# Substitutions in an antibody Fv against a KARI Rossmann domain protein

The target is a bacterial KARI N-terminal Rossmann domain-containing protein.

Target sequence: MESSSSSLQVPEYLLGKRVAILGYSRAGQEYAKLLREKEISVVIGLRPVDDSWAKAEDDGFTVKTLWEAVESASIIQVW

Starting antibody Fv: VH: QVQLQQSDAELVKPGASVKISCKASGYTFTGRGMHWVKQKPEQGLEWIGYIVTLIDMIKYNEKFKGKATLTADKSSSTAYMQLNSLTSEDSAVYFCKMKGPEYWGQGTTLTVSS VL: DIVMTQSQKFMSTSLGNRVSVTCKASQNIENAVAWFQQKPGQSPKTLIYSASYRKSGVPDRFTGSGSGTDFTLTINNVQSEDLAEYFCQQELKSPFTFGGGTKLEIK

Computed backbone of the complex, before any changes:
Amino acid sequence: MESSSSSLQVPEYLLGKRVAILGYSRAGQEYAKLLREKEISVVIGLRPVDDSWAKAEDDGFTVKTLWEAVESASIIQVW
Amino acid sequence: QVQLQQSDAELVKPGASVKISCKASGYTFTGRGMHWVKQKPEQGLEWIGYIVTLIDMIKYNEKFKGKATLTADKSSSTAYMQLNSLTSEDSAVYFCKMKGPEYWGQGTTLTVSS
Amino acid sequence: DIVMTQSQKFMSTSLGNRVSVTCKASQNIENAVAWFQQKPGQSPKTLIYSASYRKSGVPDRFTGSGSGTDFTLTINNVQSEDLAEYFCQQELKSPFTFGGGTKLEIK
Repeated sequence: MESSSSSLQVPEYLLGKRVAILGYSRAGQEYAKLLREKEISVVIGLRPVDDSWAKAEDDGFTVKTLWEAVESASIIQVW
Repeated sequence: QVQLQQSDAELVKPGASVKISCKASGYTFTGRGMHWVKQKPEQGLEWIGYIVTLIDMIKYNEKFKGKATLTADKSSSTAYMQLNSLTSEDSAVYFCKMKGPEYWGQGTTLTVSS
Repeated sequence: DIVMTQSQKFMSTSLGNRVSVTCKASQNIENAVAWFQQKPGQSPKTLIYSASYRKSGVPDRFTGSGSGTDFTLTINNVQSEDLAEYFCQQELKSPFTFGGGTKLEIK
């Protein structure tokens, strides 16, 4: 996936939706930050043992287990 | 355009099983929850459960565990709900609903008659 | 389980009026409420999601408001085709419970 914050497009159908991003890959981090910048609700879904849990929280995201993140979300994505 | 097409009405005897289908078209199937809802005229709407095929996640309302079984076929974008050990209490209209695009199927009427 | 209460089972109004349907959650559900319209013999149709976002194709006379525990669906300039039953549903955590419904009649 090609990305930069100025060229990455957020589909309009995401407005008002709760988005779960499963995993916290580099691409996923960039997309989550773009969604937040566009004021779209984002939750990061991770396993409790994932090393990236702390990083996602440090980046200011709400982090939940995979099933908790999926349950409240309208849109579920893996990056 | 998103459409959810459910299978036809069923008339069955007590003790039987039935499998209701819900075919999605015009939208991405795997990254959305497919929900199932029961409606009886005097008892309102009850949430049965959901399936999310992207991560093979299924969750049931405790009230329907053992009664309902949710499955899906990703290749045909079709969700299924099987209802077992049918009684007259299972007579209702059953809907599928895809969260995300916020569309409802047309409903499948189940009549359990002795 | 989160209980969704629609305290008015029936409402009556006249064409062109404004009517408000209320829904109360037994605990904080943030903005995780959807509103549905159901006409006799038909499936529900989603009007509002996430408390205030109108689904594509829904007339702008339908508006949603509220957060936390108290939610309102407002229908401005009521039209004859708005004769229906209206349900709320919480979508925060399972089981995803519905309100009991409010039937709108037009005199």

Nothing here was measured: every structure and every change in binding comes from a prediction.

## Round 1: light A32L/Y49F

Counting residues sequentially along each chain, what happens when the light chain takes A32L/Y49F, in CDR-L1 and the framework? Computed binding goes up, and both substitutions enter the working design.

Light A32 only grazes target R18, and the longer leucine brushes both R18 and S72. Light Y49 lies against target G16 and K17 and hydrogen-bonds to the backbone of L15. Phenylalanine gives up that bond but keeps the ring contacts, which suggests that the hydroxyl is dispensable. Elsewhere, heavy K59 settles against target W67. Because the substitutions arrive together, neither can claim the gain alone.

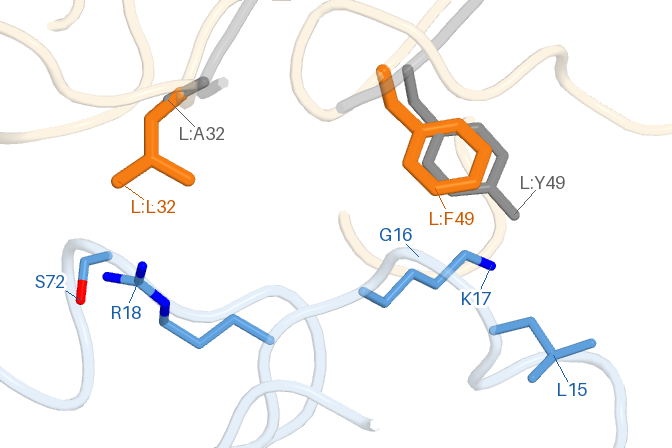
Light Y49F and A32L near target L15, G16, K17, R18 and S72, with old side chains in gray, new ones in orange and target residues in blue. In every panel, a dashed line is a polar contact in that particular model; the description keeps to bonds found in a majority of the models.

## Round 2: heavy K59R, light F49P

How does the design respond to heavy K59R in CDR-H2 together with light F49P? Computed binding drops sharply, and the working design stays as it is.

Heavy K59 had been touching target W67 and forming a salt bridge with E71, while light F49 covered target G16 and K17. The variant cannot be placed reliably on the target, so we have no new contacts to read. Arginine keeps the positive charge, whereas proline removes a ring and constrains the backbone. That makes proline the likelier suspect, though this pair cannot prove it.

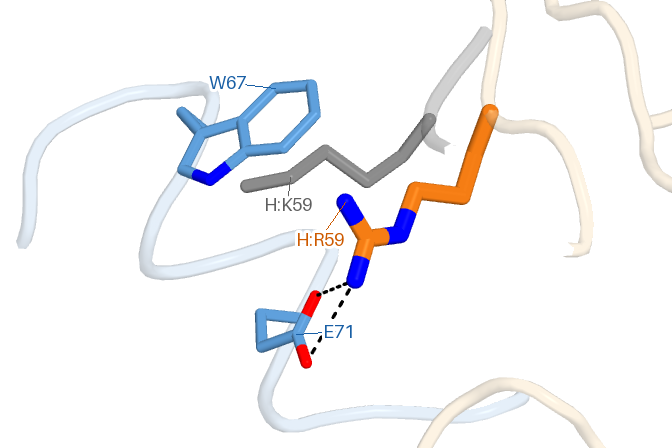
Heavy K59R with target W67 and E71.

## Round 3: light K93R

Does it matter which basic residue sits in CDR-L3, if we make light K93R alone? It does: computed binding rises, and the arginine is carried forward.

Both side chains make only glancing contact with target E71, and heavy K99 loses its contact with target S74. A positive charge is a reasonable neighbor for glutamate, but lysine already supplied one. The gain belongs to this substitution, yet the contacts do not explain it.

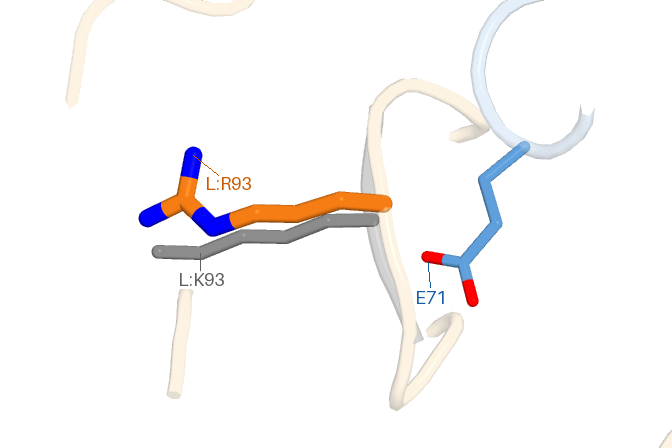
Light K93R beside target E71.

## Round 4: heavy G100Y

What if a glycine in CDR-H3 becomes a large aromatic residue, as in heavy G100Y? Computed binding goes down, so the glycine stays.

Heavy G100 hydrogen-bonds through its backbone to target K17. Tyrosine replaces that bond with contacts to target Y13, K17 and I75. Heavy E102 gains a salt bridge to target K17, while heavy R32 comes away from target I75. The loop may need glycine's small size or flexibility to present its backbone, and the added contacts apparently do not compensate.

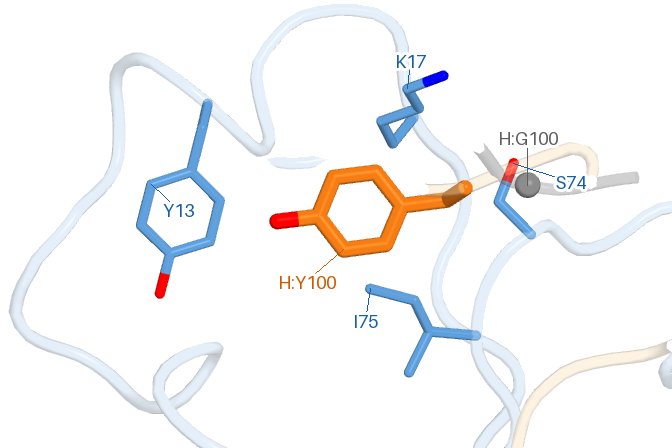
Heavy G100Y among target Y13, K17, S74 and I75.

## Round 5: heavy Y50D, light F49K

Can charged residues stand in for two rings, with heavy Y50D in CDR-H2 and light F49K? The result is a steep fall in computed binding, and neither is kept.

In the working design, heavy Y50 both rests against target E71 and hydrogen-bonds to it, and light F49 lies over target G16 and K17. The variant has no dependable bound arrangement. Judging from the old positions, aspartate would face a glutamate and lysine another lysine. Repulsion is plausible at both sites, as is a cost from losing the rings.

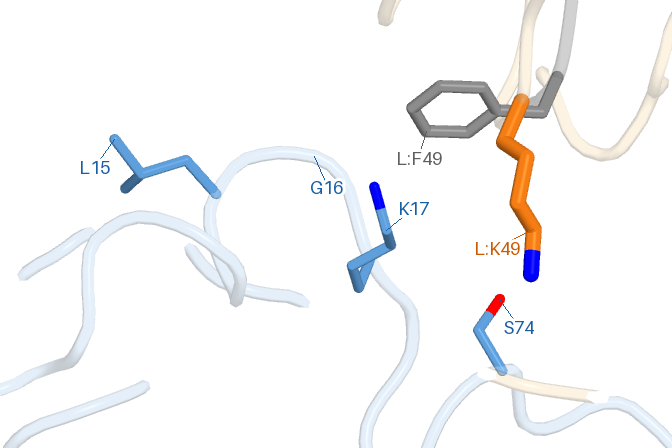
Light F49K with target L15, G16, K17 and S74.

## Round 6: light F49Q/F96H

What comes of offering hydrogen bonds at two phenylalanine sites, through light F49Q/F96H? Computed binding goes far down, and both phenylalanines remain.

The bonds do form. Light Q49 bonds to target K17, in place of the ring's contact with G16 and K17. In CDR-L3, light H96 bonds to target E71, which F96 simply leaned on. Meanwhile heavy K99 loses a hydrogen bond to the backbone of target E71, and light Y53 loses touch with target L15. Polar groups must shed water to pair up, so the new bonds may be worth less than the nonpolar surface they replace.

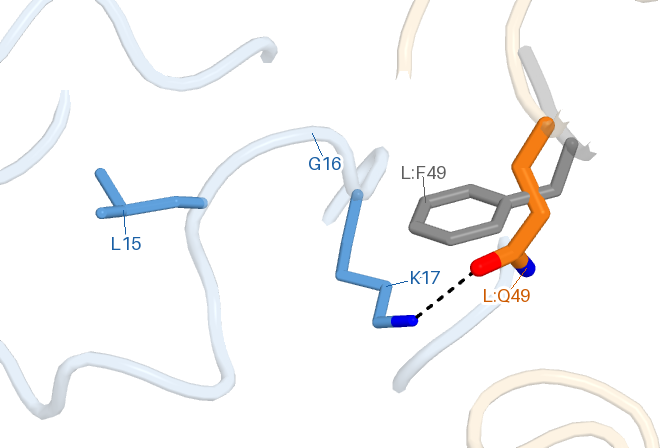
Light F49Q next to target L15, G16 and K17.

## Round 7: heavy R32I

What does exchanging a charged side chain for a hydrophobic one do in CDR-H1, with heavy R32I? Computed binding holds about level, and the working design keeps its arginine.

Heavy R32 lies against target I75, whereas isoleucine only skims the flanking S74 and I76. Neither the charge nor that particular contact seems essential here.

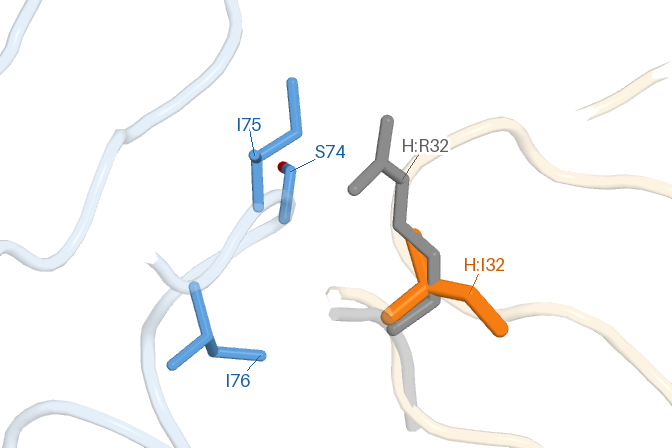
Heavy R32I alongside target S74, I75 and I76.

## Round 8: heavy G31N/Y50F

Now take heavy G31N/Y50F, which adds a side chain in CDR-H1 and removes a hydroxyl in CDR-H2: which way does it go? Down goes computed binding, and the pair is set aside.

Heavy N31 keeps the backbone-to-backbone hydrogen bond that glycine makes with target I76. Heavy F50 still touches target E71 but cannot hydrogen-bond to it. Heavy K99 trades its bond to the target E71 backbone for contact with S74, and heavy I55 and K59 leave target L22 and W67, respectively. The missing hydroxyl is a plausible cause, although the asparagine may contribute.

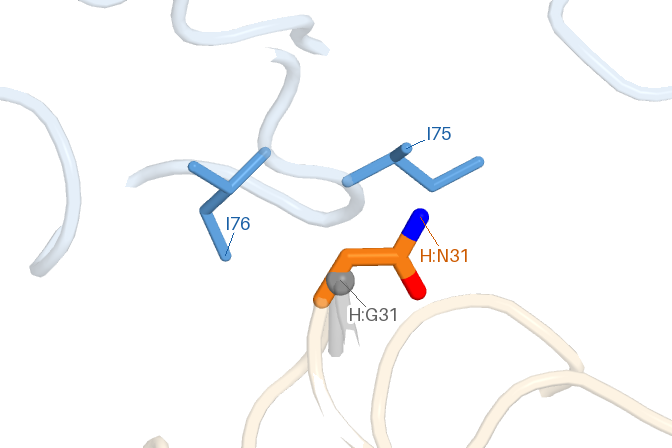
Heavy G31N with target I75 and I76.

## Round 9: light R93Y/S94D

How do neighboring substitutions in CDR-L3, light R93Y/S94D, fare? They bring a large loss of computed binding and are dropped.

Light R93 had been just within reach of target E71, and light S94 held that glutamate with two hydrogen bonds, one from its backbone. No trustworthy complex emerges for the variant. Removing a positive charge and adding a negative one probably makes this loop a poor partner for E71, but we cannot divide the blame.

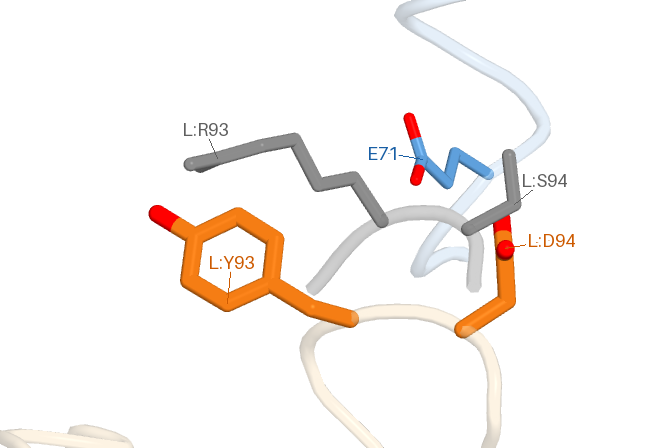
Light S94D and R93Y near target E71.

## Round 10: heavy Y50S/K99G

What follows if two side chains shrink, in CDR-H2 and CDR-H3, with heavy Y50S/K99G? Computed binding falls a long way, leaving the working design unchanged.

Serine has a hydroxyl, but it seems too short to reach target E71 as tyrosine does, and it makes no lasting contact. Heavy G99 merely brushes target S74, where lysine had bonded to the backbone of E71. Heavy G100 also loses its bond to target K17, and heavy R32 its contact with target I75. A new salt bridge from heavy E102 to target K17 does not rescue the design.

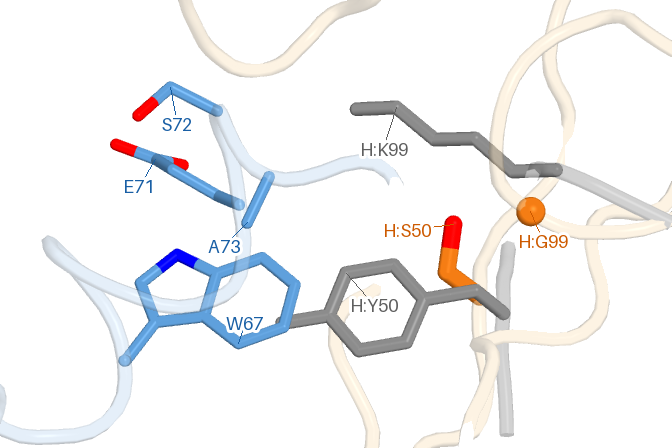
Heavy K99G and Y50S with target W67, E71, S72 and A73.

## Round 11: heavy I55V, light K55H

What about a substitution in the second CDR of each chain, heavy I55V with light K55H? Computed binding goes up, and the working design takes both.

Heavy I55 sits against target L22 and V70. Valine, one carbon smaller, touches these and V78 only lightly, while keeping the site hydrophobic. Light position 55 has no persistent target contact as either lysine or histidine. The contacts give no clear reason for the gain, and either substitution could be responsible.

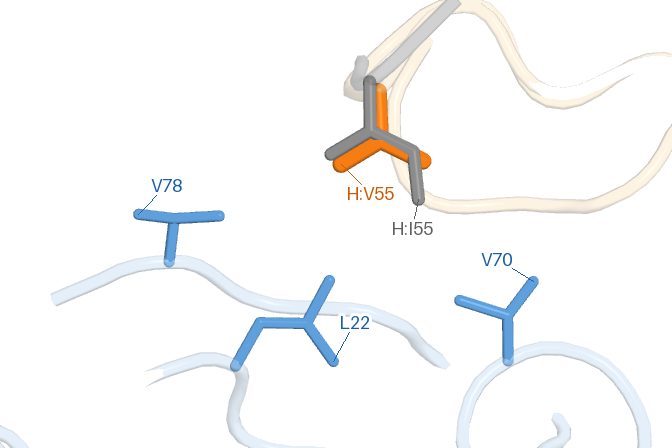
Heavy I55V facing target L22, V70 and V78.

## Round 12: heavy Y50L

Can an aliphatic side chain do a tyrosine's job, with heavy Y50L alone? Computed binding plunges, and tyrosine is retained.

Leucine loses both the hydrogen bond and the close fit with target E71. Heavy K59 shifts its nonpolar contact from target W67 to E71, heavy K99 lets go of the target E71 backbone, and heavy L54 leaves target Q77. New contacts from heavy V55 to target V70 and heavy K99 to target S74 do not make up for this.

Here the loss can be assigned to heavy position 50. Together with the milder decline of the phenylalanine variant, it suggests that both the ring's reach and its hydroxyl matter.

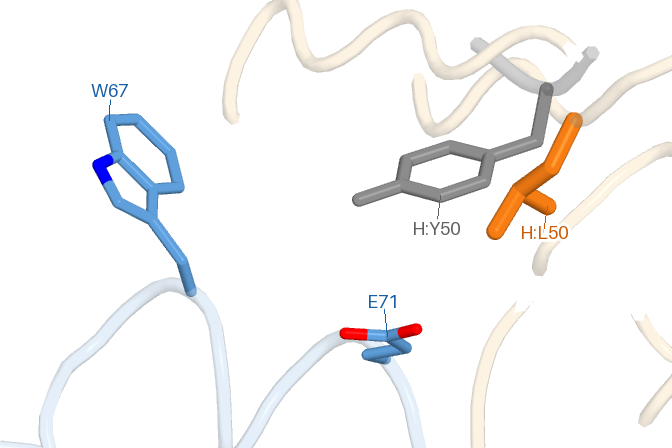
Heavy Y50L with target W67 and E71.

## Round 13: heavy V52T/P101S

What is the effect of two small hydroxyl-bearing residues, heavy V52T/P101S, in CDR-H2 and CDR-H3? Computed binding declines, and neither goes forward.

Heavy V52 by now only skims target V70 and I76, while threonine sits more firmly against I76. Proline and serine at heavy 101 both just graze target K17, and heavy V55 gains contact with target L22. These contacts do not account for the decline. A hydroxyl in hydrophobic surroundings, or a looser loop without proline, might.

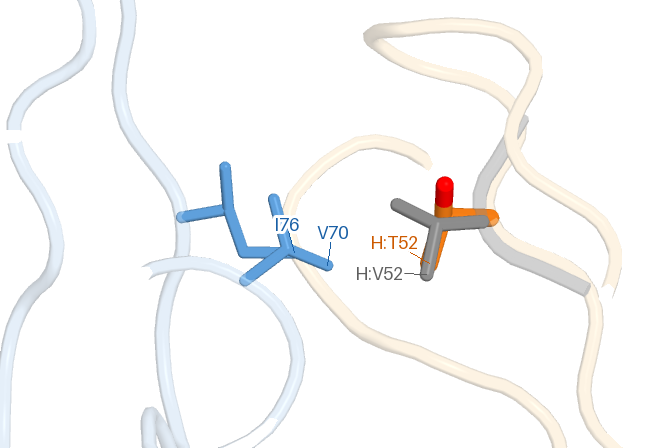
Heavy V52T beside target V70 and I76.

## Round 14: heavy L54Q, light F49D

Suppose we combine an amide in CDR-H2 with an acid near target K17: what do heavy L54Q and light F49D give? A large drop in computed binding follows, so both are discarded.

Heavy L54 spans target I76, Q77 and V78, but glutamine holds only V78. Light D49 touches target K17 and forms a salt bridge with it, yet no longer covers G16. Heavy G100 loses its backbone bond to target K17, and heavy R32 gains a hydrogen bond to target Y13. As in round 6, new polar interactions seem a poor exchange for nonpolar coverage.

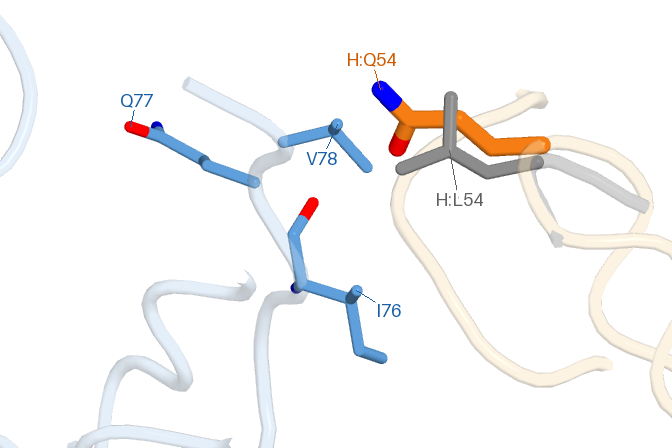
Heavy L54Q along target I76, Q77 and V78.

## Round 15: heavy G33Y/Y50T

Can the heavy chain gain a tyrosine in CDR-H1 and give one up in CDR-H2, through G33Y/Y50T? Computed binding goes down steeply, and the working design stands.

Heavy G33 scarcely reaches target I76. Tyrosine there contacts target V70, A73, S74 and I76, and hydrogen-bonds to the backbones of V70 and A73. Heavy T50, however, loses hold of target E71. Heavy V52 and K99 gain contact with target I76 and S74, but heavy G31, R32 and L54 lose their links to target I76, I75 and Q77, respectively. The new ring may crowd the antibody off that strand, although losing heavy Y50 could be enough, as in round 12.

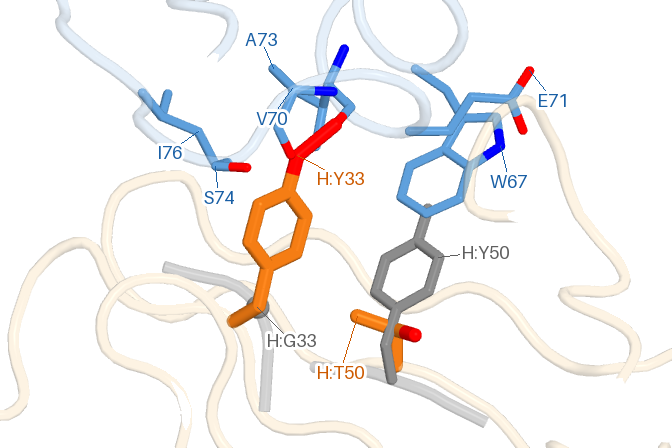
Heavy G33Y and Y50T with target W67, V70, E71, A73, S74 and I76.

## What does this target want from a binder?

The best design is the one from round 11, carrying heavy I55V and light A32L/Y49F/K55H/K93R. Its computed binding is far above that of the starting antibody, and its interface is predicted with confidence.

Final sequence: VH: QVQLQQSDAELVKPGASVKISCKASGYTFTGRGMHWVKQKPEQGLEWIGYIVTLVDMIKYNEKFKGKATLTADKSSSTAYMQLNSLTSEDSAVYFCKMKGPEYWGQGTTLTVSS VL: DIVMTQSQKFMSTSLGNRVSVTCKASQNIENLVAWFQQKPGQSPKTLIFSASYRHSGVPDRFTGSGSGTDFTLTINNVQSEDLAEYFCQQELRSPFTFGGGTKLEIK

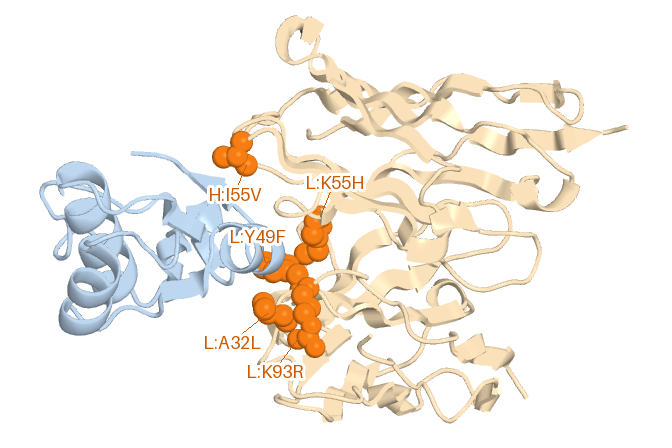
The whole final complex, with the target in pale blue, the binder in pale orange and side chains that differ from the start as orange spheres.

The predictions favor surrounding target E71 with hydrogen-bond donors and positive charge. Tyrosine at heavy 50 has the clearest support. Heavy K59 supplies a salt bridge, heavy K99 and light S94 add hydrogen bonds, light F96 lends a nonpolar face, and arginine beats lysine at light 93.

Around target L15 to R18, the favored design has aromatic rings at light 49 and 53, a salt bridge from light E30 to target R18, and hydrogen bonds from light S50 and the backbone of heavy G100. Along target I75 to V78, it uses the backbone of heavy G31 and the hydrophobic side chain of heavy L54, while heavy M57 covers target L66, W67 and V70. Heavy 32 accepts either arginine or isoleucine.

The predictions argue against replacing heavy Y50 or putting a bulky ring at heavy 100. With less certainty, since these substitutions came in pairs, they also disfavor acids near target E71 and polar residues or proline in place of the ring at light 49. Throughout, an extra hydrogen bond or salt bridge is no guarantee of better computed binding when existing contacts are lost to make it.